Antibody variants against a DC1 domain-containing protein

The target is a DC1 domain-containing protein from Musaceae, possibly one domain of it: MTRIRHFTHPNCVLTLTCQQSFICNGCGVAGYGNSYRCNRCDFDLHESCAKCPQSISCSMHCHSLTLTQSGGCRTCSVCCQTTSQLVYQCGPCGFVAHPLCVQGRRC

The starting Fv, numbered sequentially along each chain and prefixed H: or L: (target residues go unprefixed), is: VH: QITLKESGPTLVKPTQTLTLTCTFSGFSPVAGTALDSWIRQPPGKALEWLASIGGQGDKYYNPSLKSRLTVTKDTSKNQVVLTMTNMDPVDTATYYCARLTEYQEWYWGQGTLVTVSS VL: DIQMTQSPSSLSTSVGDRVTITCRASQDIERDVAWYQQKPGKAPKLLIYDATTLRSGVASRFSGSGSGTDFTFTISSLQPEDVATYFCQQDYSVRFTFGQGTKLEIK

This is the structural model for those sequences.
């Protein structure tokens, strides 16, 4: 899909745009090449962040995890590094993780 | 089967508060929802957007009606609720709920006619 | 708010004819236009979104084109079941607005 309206930025449509570099507003990590971008809001997402399911189950936690944008400045339960704004979490359990850490990817 | 269904009263007296509930079913858990919206259509007139609520509880209101509107979402019940205060006969319309997906696709409920009269 | 000015307001034509309906936006809205069919007493039926994308299950005689401010909806060969009101919607802004509609009739 070349155009999406992501739940983290429903204000405008994000368009797949080739860039030299950007900072993902989902995970807070640098990206290179393609991003889903809104020029008027200066908002970018990695393709992978844009494709994250809003709810998942994984082997690292016994409850389903919910994708949440307000989880920044936390410690990832998988890699032990500081999280960005977009995380999978189980609120009652305190489990929080980078999207890539629970989807079988490592940064 | 994807469905959106509006429920609530079909007759309301002037000055009363209208509460409408939209119930969603059949959507994939992995498919993203950008916004859930309430939109009305007075008989013979154009559609008018009222309010929207996003997946993280962010709310958007039509400024001309903002003081009268409240939208809320209960994700455990797959429901979105609209409350509209101080109803007037000019508010007689068919009220729709609609879902805008991440892929810009709109899904609409069947609508419910709400008549405001004494 | 973004006004959507639709033309014509009504149209009467014959089965098999080509039908063209236009929408003009009061500002550049990129490709953020949807087209709907509505029959009396029924909910709007989405035909086209993102200006040109035909919704799954919609007949191929329906099409859309345009970007920026000028958008066109076309029925390549009018069928009897196409009698309805057609209207455009912008979803560029979260303050969604709709055209007034075009009532399509068969002679």
């Amino acid at each position: 899909m070349t155009r999406i309206r992501h739940f983290t930025h429903p204000n405008c449509v994000l368009t797949l745009t080739c860039q030299q570099s950007f900072i993902c507003n989902g995970c807070g990590v640098a990206g290179y090449g393609n991003s889903y971008r809104c020029n008027r809001c200066d908002f970018d997402l990695h393709e992978s962040c844009a494709k994250c399911p809003q709810s998942i189950s994984c082997s690292m936690h016994c409850h389903s995890l919910t994708l949440t944008q307000s989880g920044g400045c936390r410690t990832c339960s998988v890699c032990c590094q500081t999280t960005s704004q977009l995380v999978y979490q189980c609120g009652p359990c305190g489990f929080v993780a980078h999207p890539l850490c629970v989807q079988g990817r490592r940064c | 089967q994807i469905t959106l269904k509006e429920s609530g009263p079909t007759l309301v007296k002037p000055t009363q508060t209208l509460t409408l509930t939209c119930t969603f079913s059949g959507f994939s858990p992995v498919a993203g929802t950008a916004l859930d919206s309430w939109i009305r259509q007075p008989p013979g007139k154009a559609l008018e957007w009222l309010a929207s609520i996003g997946g993280q509880g962010d709310k958007y209101y039509n400024p001309s009606l903002k003081s009268r509107l409240t939208v809320t979402k209960d994700t455990s019940k797959n429901q979105v609720v609209l409350t509209m205060t101080n109803m007037d006969p000019v508010d007689t319309a068919t009220y729709y709920c609609a879902r805008l997906t991440e892929y810009q696709e709109w899904y609409w409920g069947q609508g419910t006619l709400v008549t405001v009269s004494s | 708010d973004i006004q959507m000015t639709q033309s014509p307001s009504s149209l009467s034509t014959s089965v098999g004819d080509r039908v063209t309906i236009t929408c003009r936006a009061s500002q550049d809205i990129e490709r953020d236009v949807a087209w709907y069919q509505q029959k009396p007493g029924k909910a709007p039926k989405l035909l086209i979104y993102d200006a040109t994308t035909l919704r799954s299950g919609v007949a191929s005689r329906f099409s859309g084109s345009g970007s920026g401010t000028d958008f066109t909806f076309t029925i390549s060969s009018l069928q009897p079941e196409d009698v309805a009101t057609y209207f455009c919607q912008q979803d560029y802004s979260v303050r969604f607005t709709f055209g007034q509609g075009t009532k399509l009739e068969i002679k």

All structures here are modelled, and every effect on binding comes from a computed score rather than an experiment.

Step 1 is L:R31->E/L:V94->Y. The CDR-L1 arginine only grazes the target's R3, while the CDR-L3 valine rests against N11. The predicted effect is strongly negative. No reliable pose emerges, so contacts cannot explain the loss, and the starting design remains the template, the best so far on which changes are made.

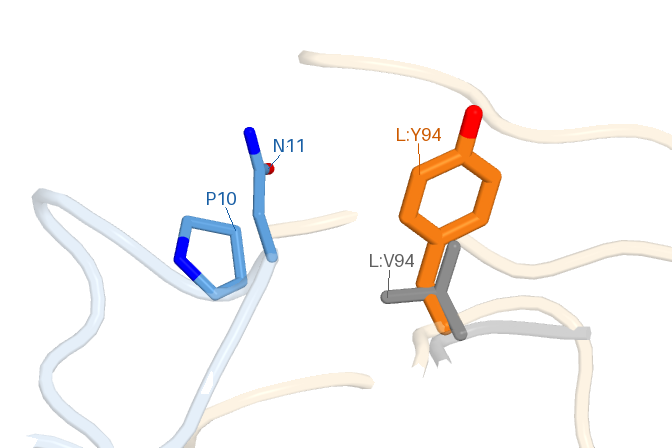
L:V94->Y near P10 and N11, with the old side chain gray, the new one orange and target residues blue. The close-ups each come from a single predicted structure, whose polar contacts are dashed; the text goes by what most predictions agree on, which may be fewer bonds.

Step 2, L:S93->N/L:V94->T, replaces a CDR-L3 serine with no lasting contact and the same valine on N11. The variant is predicted to bind better and becomes the template. L:N93 brushes R5, N11 and R40, L:T94 brushes P10 and N11, and H:Q104 comes off I4. Such light contacts do not readily account for the gain.

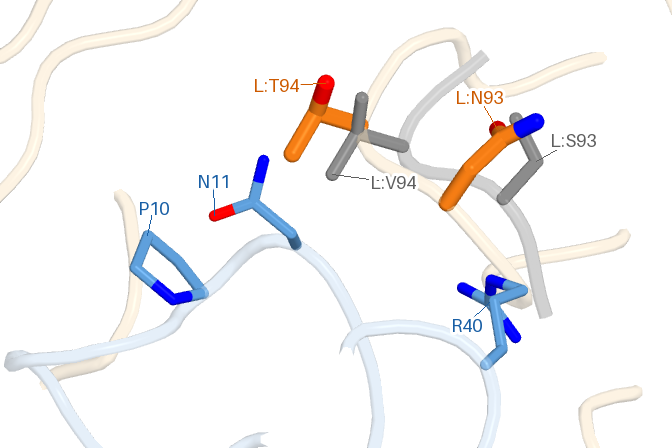
L:S93->N/L:V94->T beside P10, N11 and R40.

Step 3 is H:L100->W/L:T94->N. The CDR-H3 leucine lies against R5, and the threonine skims P10 and N11. This is expected to be a much weaker binder, and it cannot be placed confidently on the target. Tryptophan may be too large for the space beside R5, though the asparagine could also be responsible.

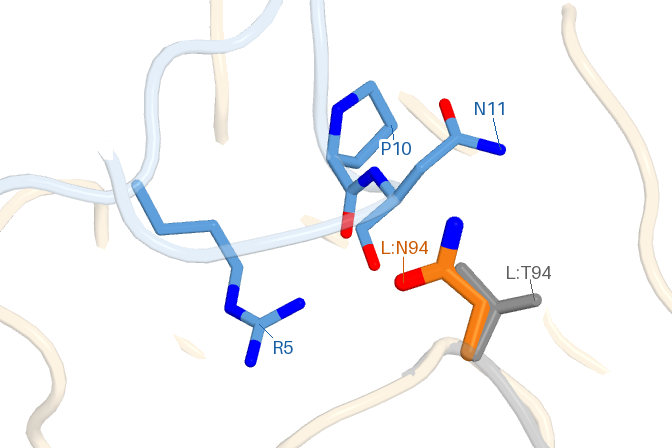
L:T94->N near R5, P10 and N11, with the variant laid onto the earlier design's pose.

In step 4, H:G32->Q/H:E102->P, the CDR-H1 glycine just reaches Q54, while the CDR-H3 glutamate leans on R5 and pairs with it backbone to backbone. The predicted effect is neutral, so the template stays. H:Q32 meets Q54 and hydrogen-bonds to the backbone of A50 and C52, and nearby H:P29 and H:V30 gain bonds to S55 and Q54. H:P102 touches I4 and keeps the pairing with R5, presumably through its carbonyl, since proline has no amide hydrogen.

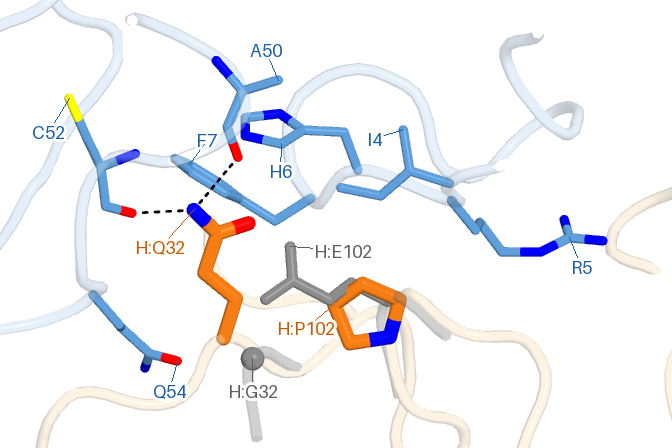
H:G32->Q/H:E102->P with I4, R5, A50, C52 and Q54.

Step 5 is L:Y92->H/L:N93->Y. The tyrosine lies along R40 and hydrogen-bonds to it through both side chain and backbone; the asparagine has only its glancing contacts. The pair is inferior by the score. Both new rings contact R40, and L:D91 gains a salt bridge to R5, but L:H92 keeps only the side-chain hydrogen bond. Losing the backbone bond may reflect a less favorable seating of the loop.

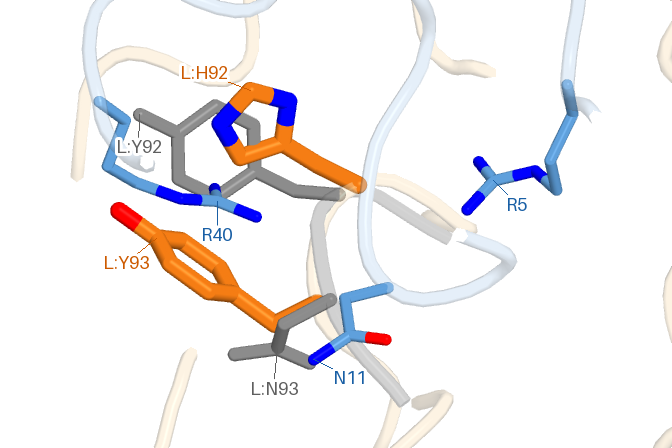
L:Y92->H/L:N93->Y near R5, N11 and R40.

Step 6, H:Y103->M/L:N93->W, changes the CDR-H3 tyrosine on M1 and the asparagine near R5, N11 and R40. Together they are expected to hurt. Methionine still meets M1, tryptophan settles against R40, and H:Y60 gains a hydrogen bond to N11. Taken with step 5, this suggests that large rings suit L:93 poorly, although neither is tested alone.

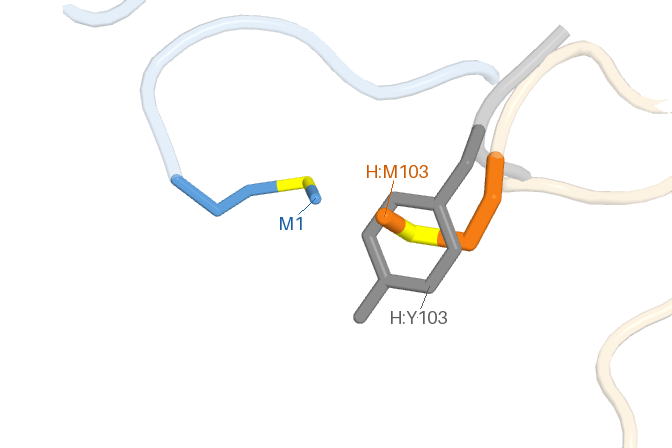
H:Y103->M beside M1.

Step 7 is H:G55->L/L:Y92->D. The CDR-H2 glycine has no stable partner, and the tyrosine holds R40. The predicted effect is positive, and both changes enter the template. H:L55 reaches F7 and Q54, while L:D92 keeps the backbone bond to R40 and adds a salt bridge. The L:N93 backbone now bonds to R5, though H:Y60 leaves P10. New nonpolar packing and charge pairing are both plausible sources of the gain.

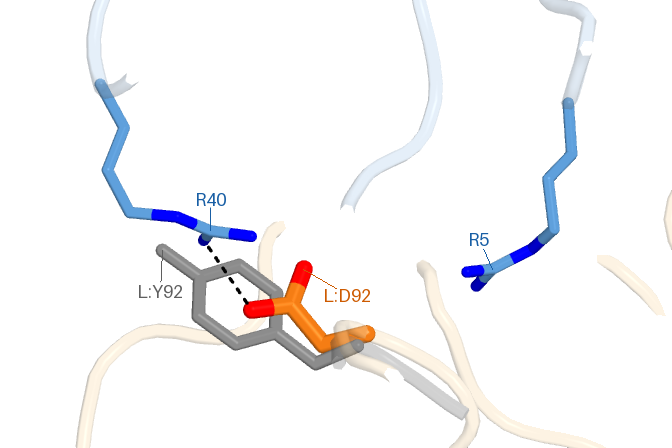
L:Y92->D with R5 and R40.

Step 8, H:A34->V/L:D91->Y, concerns two neighbors of R5: the alanine touches it, and the aspartate bonds to it through the binder's backbone. Predicted binding is about the same, and the template is retained. Valine extends its reach to H6 and P10, while L:N93 loses its bond to R5. L:Y91 preserves its own backbone bond, which may be why so different a side chain is tolerated.

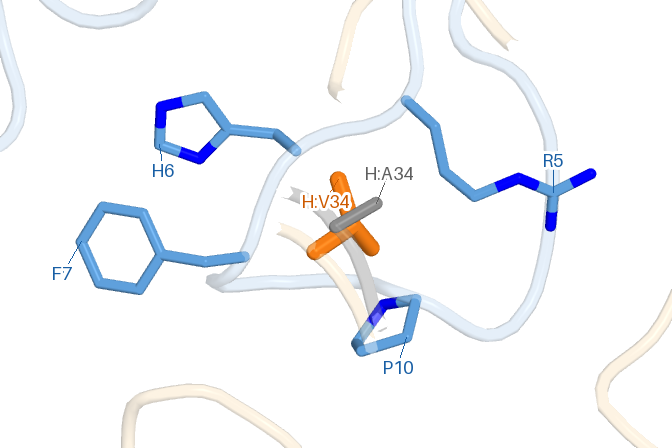
H:A34->V among R5, H6, F7 and P10.

In step 9, L:D92->A/L:N93->E, the outgoing residues supply the salt bridge to R40 and backbone bonds to R40 and R5. The variant is predicted to bind worse. Those interactions give way to faint contacts, which probably costs more than is recovered by H:Y60 on P10 and L:T94 on N11.

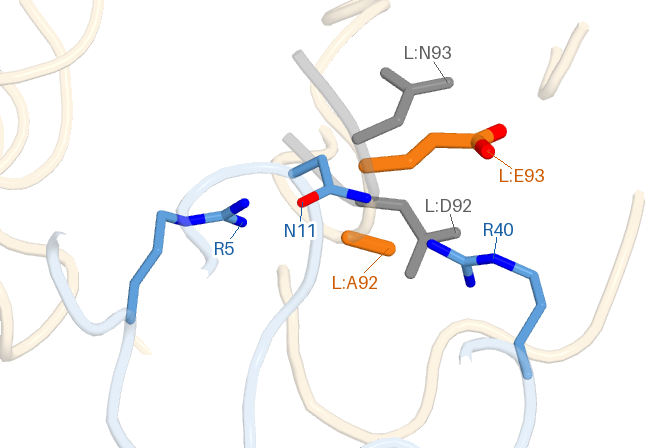
L:D92->A/L:N93->E near R5, N11 and R40.

Step 10 is H:T33->A/L:D32->L. The threonine's backbone bonds to Q54, and the CDR-L1 aspartate forms a salt bridge with R3. The result is far inferior by the score. Alanine merely grazes F7, leucine lies against V13, and the bonds from H:Q56 to Q69 and L:N93 to R5 also disappear. Removing a countercharge from R3 is a likely cause, though the lost bond to Q54 may contribute.

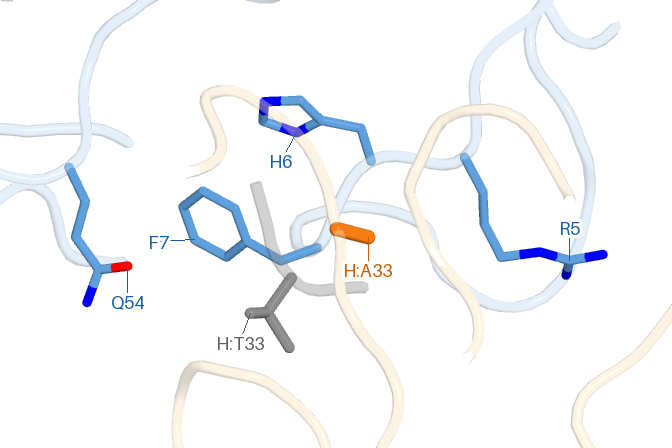
H:T33->A with R5, H6, F7 and Q54.

Step 11, L:D32->Y/L:D50->Y, replaces aspartates in CDR-L1 and CDR-L2 that both form salt bridges with R3. This is expected to hurt badly. The tyrosines contact R3 and hydrogen-bond to it, but L:E30 loses its salt bridge too, and H:Q56 its bond to Q69. Neutral hydrogen bonds seem a poor substitute for negative charge around this arginine.

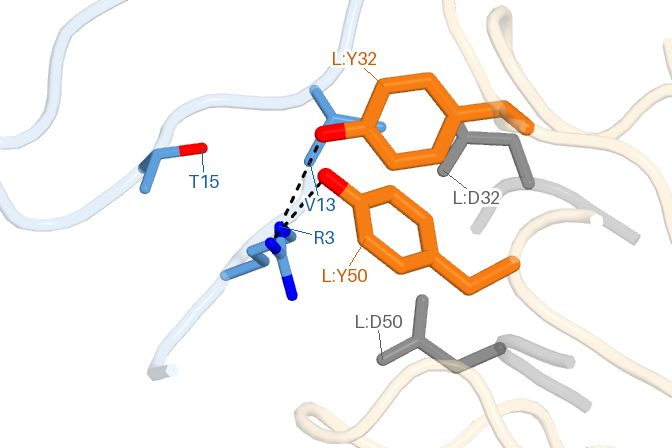
L:D32->Y/L:D50->Y near R3, V13 and T15.

Step 12 is L:R31->Q/L:D32->E. In the template, the arginine sits against R3 despite their like charges, and the aspartate pairs with R3. The score hardly moves, and neither change is kept. Glutamine stays against R3, while glutamate maintains the salt bridge and reaches V13. Charge appears to matter more than length at L:32, and relieving the repulsion brings no evident net benefit.

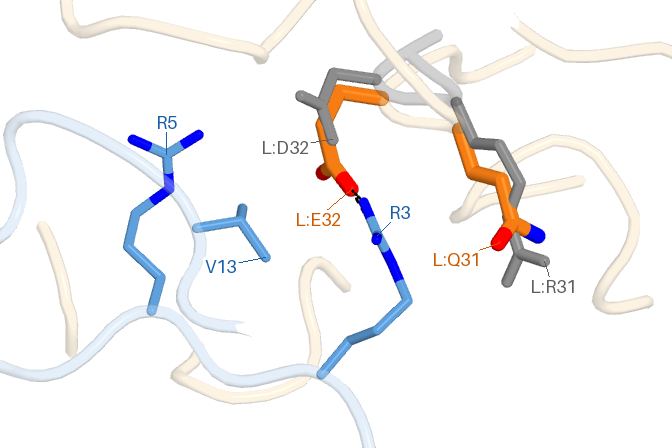
L:R31->Q/L:D32->E with R3, R5 and V13.

In step 13, H:L35->Y/H:Y103->K, the leucine covers P10 and the tyrosine covers M1. The predicted effect is large and negative. The antibody adopts a different pose, with H:Y35 bonding to the R5 backbone and H:K103 finding no consistent partner. The original seating may depend on one or both of the lost nonpolar contacts.

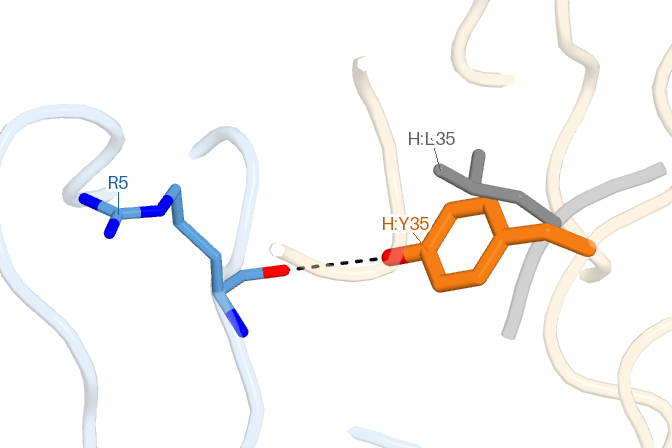
H:L35->Y near R5, with the old binder laid onto the new pose.

Step 14 is H:Q56->S/H:L100->G. The CDR-H2 glutamine rests on F7 and hydrogen-bonds to Q69; the leucine supports R5. The variant is predicted to bind far worse. Serine still bonds to Q69 but leaves F7, and glycine makes no lasting contact. H:L35 and H:E102 pick up packing on R5, apparently too little to replace what the shorter residues give up.

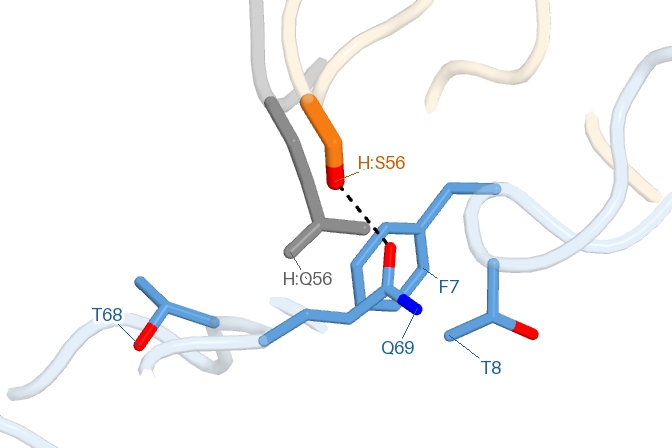
H:Q56->S with F7, T8, T68 and Q69.

Step 15, H:G32->P/H:Q104->L, changes the glycine at the edge of Q54 and the CDR-H3 glutamine on V13. This is expected to be a stronger binder, and it becomes the template. Proline fits against Q54, and leucine lies across R3, I4 and R5. H:Y60 returns to P10, and H:E102 closes on R5 and H6. Broader packing is the likely reason, perhaps helped by proline stiffening CDR-H1.

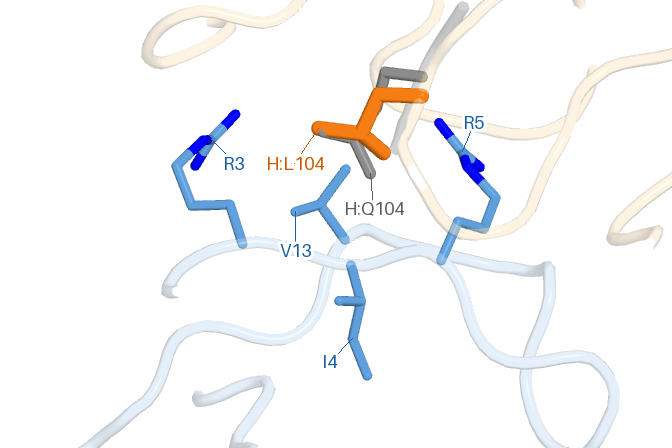
H:Q104->L among R3, I4, R5 and V13.

Step 16 is L:D92->F/L:T94->V. The aspartate pairs with R40, and the threonine now rests on N11. The variant is level with the template by the score and is not adopted. Phenylalanine keeps the backbone bond to R40, valine stays on N11, and L:N93 loses its bond to R5. The ring lies against R40, which may compensate for the salt bridge, so an acid does not seem essential here.

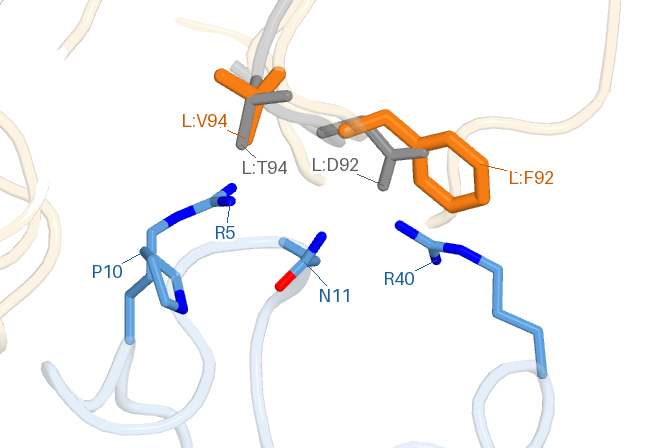
L:D92->F/L:T94->V with R5, P10, N11 and R40.

Step 17 is H:E102->Q/L:D50->E. The glutamate touches R5 and H6 and hydrogen-bonds to Q54 and the backbones of R5 and F7; the aspartate pairs with R3. No appreciable effect is predicted, and the template stands. H:Q102 keeps the R5 backbone pairing while trading its other contacts for I4 and the A50 backbone, and L:E50 retains the salt bridge. Those preserved interactions probably explain the tolerance.

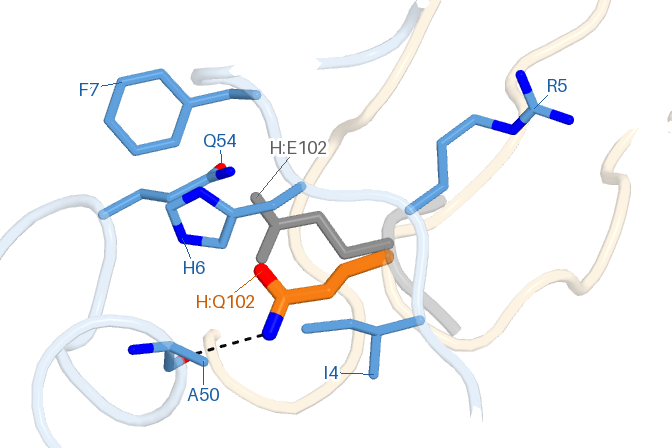
H:E102->Q with I4, R5, H6, F7, A50 and Q54.

The best design overall comes from step 15, carries H:G32->P/H:G55->L/H:Q104->L/L:Y92->D/L:S93->N/L:V94->T, and is predicted to bind far better than the start: VH: QITLKESGPTLVKPTQTLTLTCTFSGFSPVAPTALDSWIRQPPGKALEWLASIGLQGDKYYNPSLKSRLTVTKDTSKNQVVLTMTNMDPVDTATYYCARLTEYLEWYWGQGTLVTVSS VL: DIQMTQSPSSLSTSVGDRVTITCRASQDIERDVAWYQQKPGKAPKLLIYDATTLRSGVASRFSGSGSGTDFTFTISSLQPEDVATYFCQQDDNTRFTFGQGTKLEIK

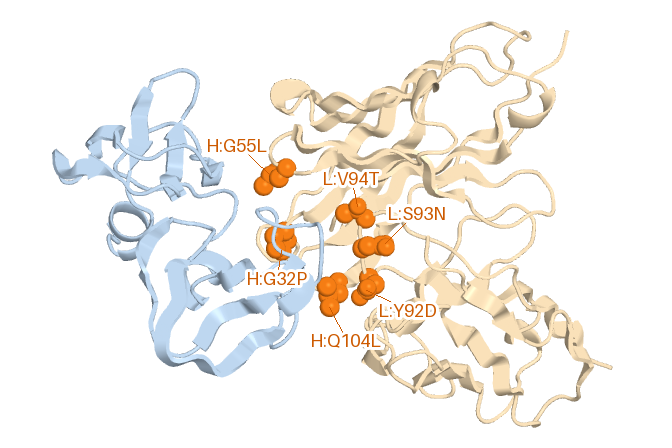
The final complex, with the target pale blue, the binder pale orange and side chains that differ from the start as orange spheres.

Because the changes come in pairs, preferences at single positions are inferences. The predictions favor an acidic cradle for R3, built from L:E30, L:32 and L:50, with aspartate or glutamate acceptable at the latter two. For R40 they favor an acid or a hydrophobic aromatic at L:92 that preserves the backbone bond, followed by asparagine at L:93 and threonine or valine at L:94. R5 is held by backbone bonds from H:102 and L:91, where side chains can vary, and by leucine at H:100.

Elsewhere the predictions favor heavy-chain packing against the target's loops: leucine at H:104 along R3 to R5, leucine at H:55 and glutamine at H:56 on F7, proline at H:32 on Q54, leucine at H:35 on P10, and tyrosine at H:103 on M1. They argue against neutralizing the acids around R3, placing large rings at L:93 or L:94, greatly enlarging or shrinking H:100, and exchanging these packing contacts for short or charged side chains.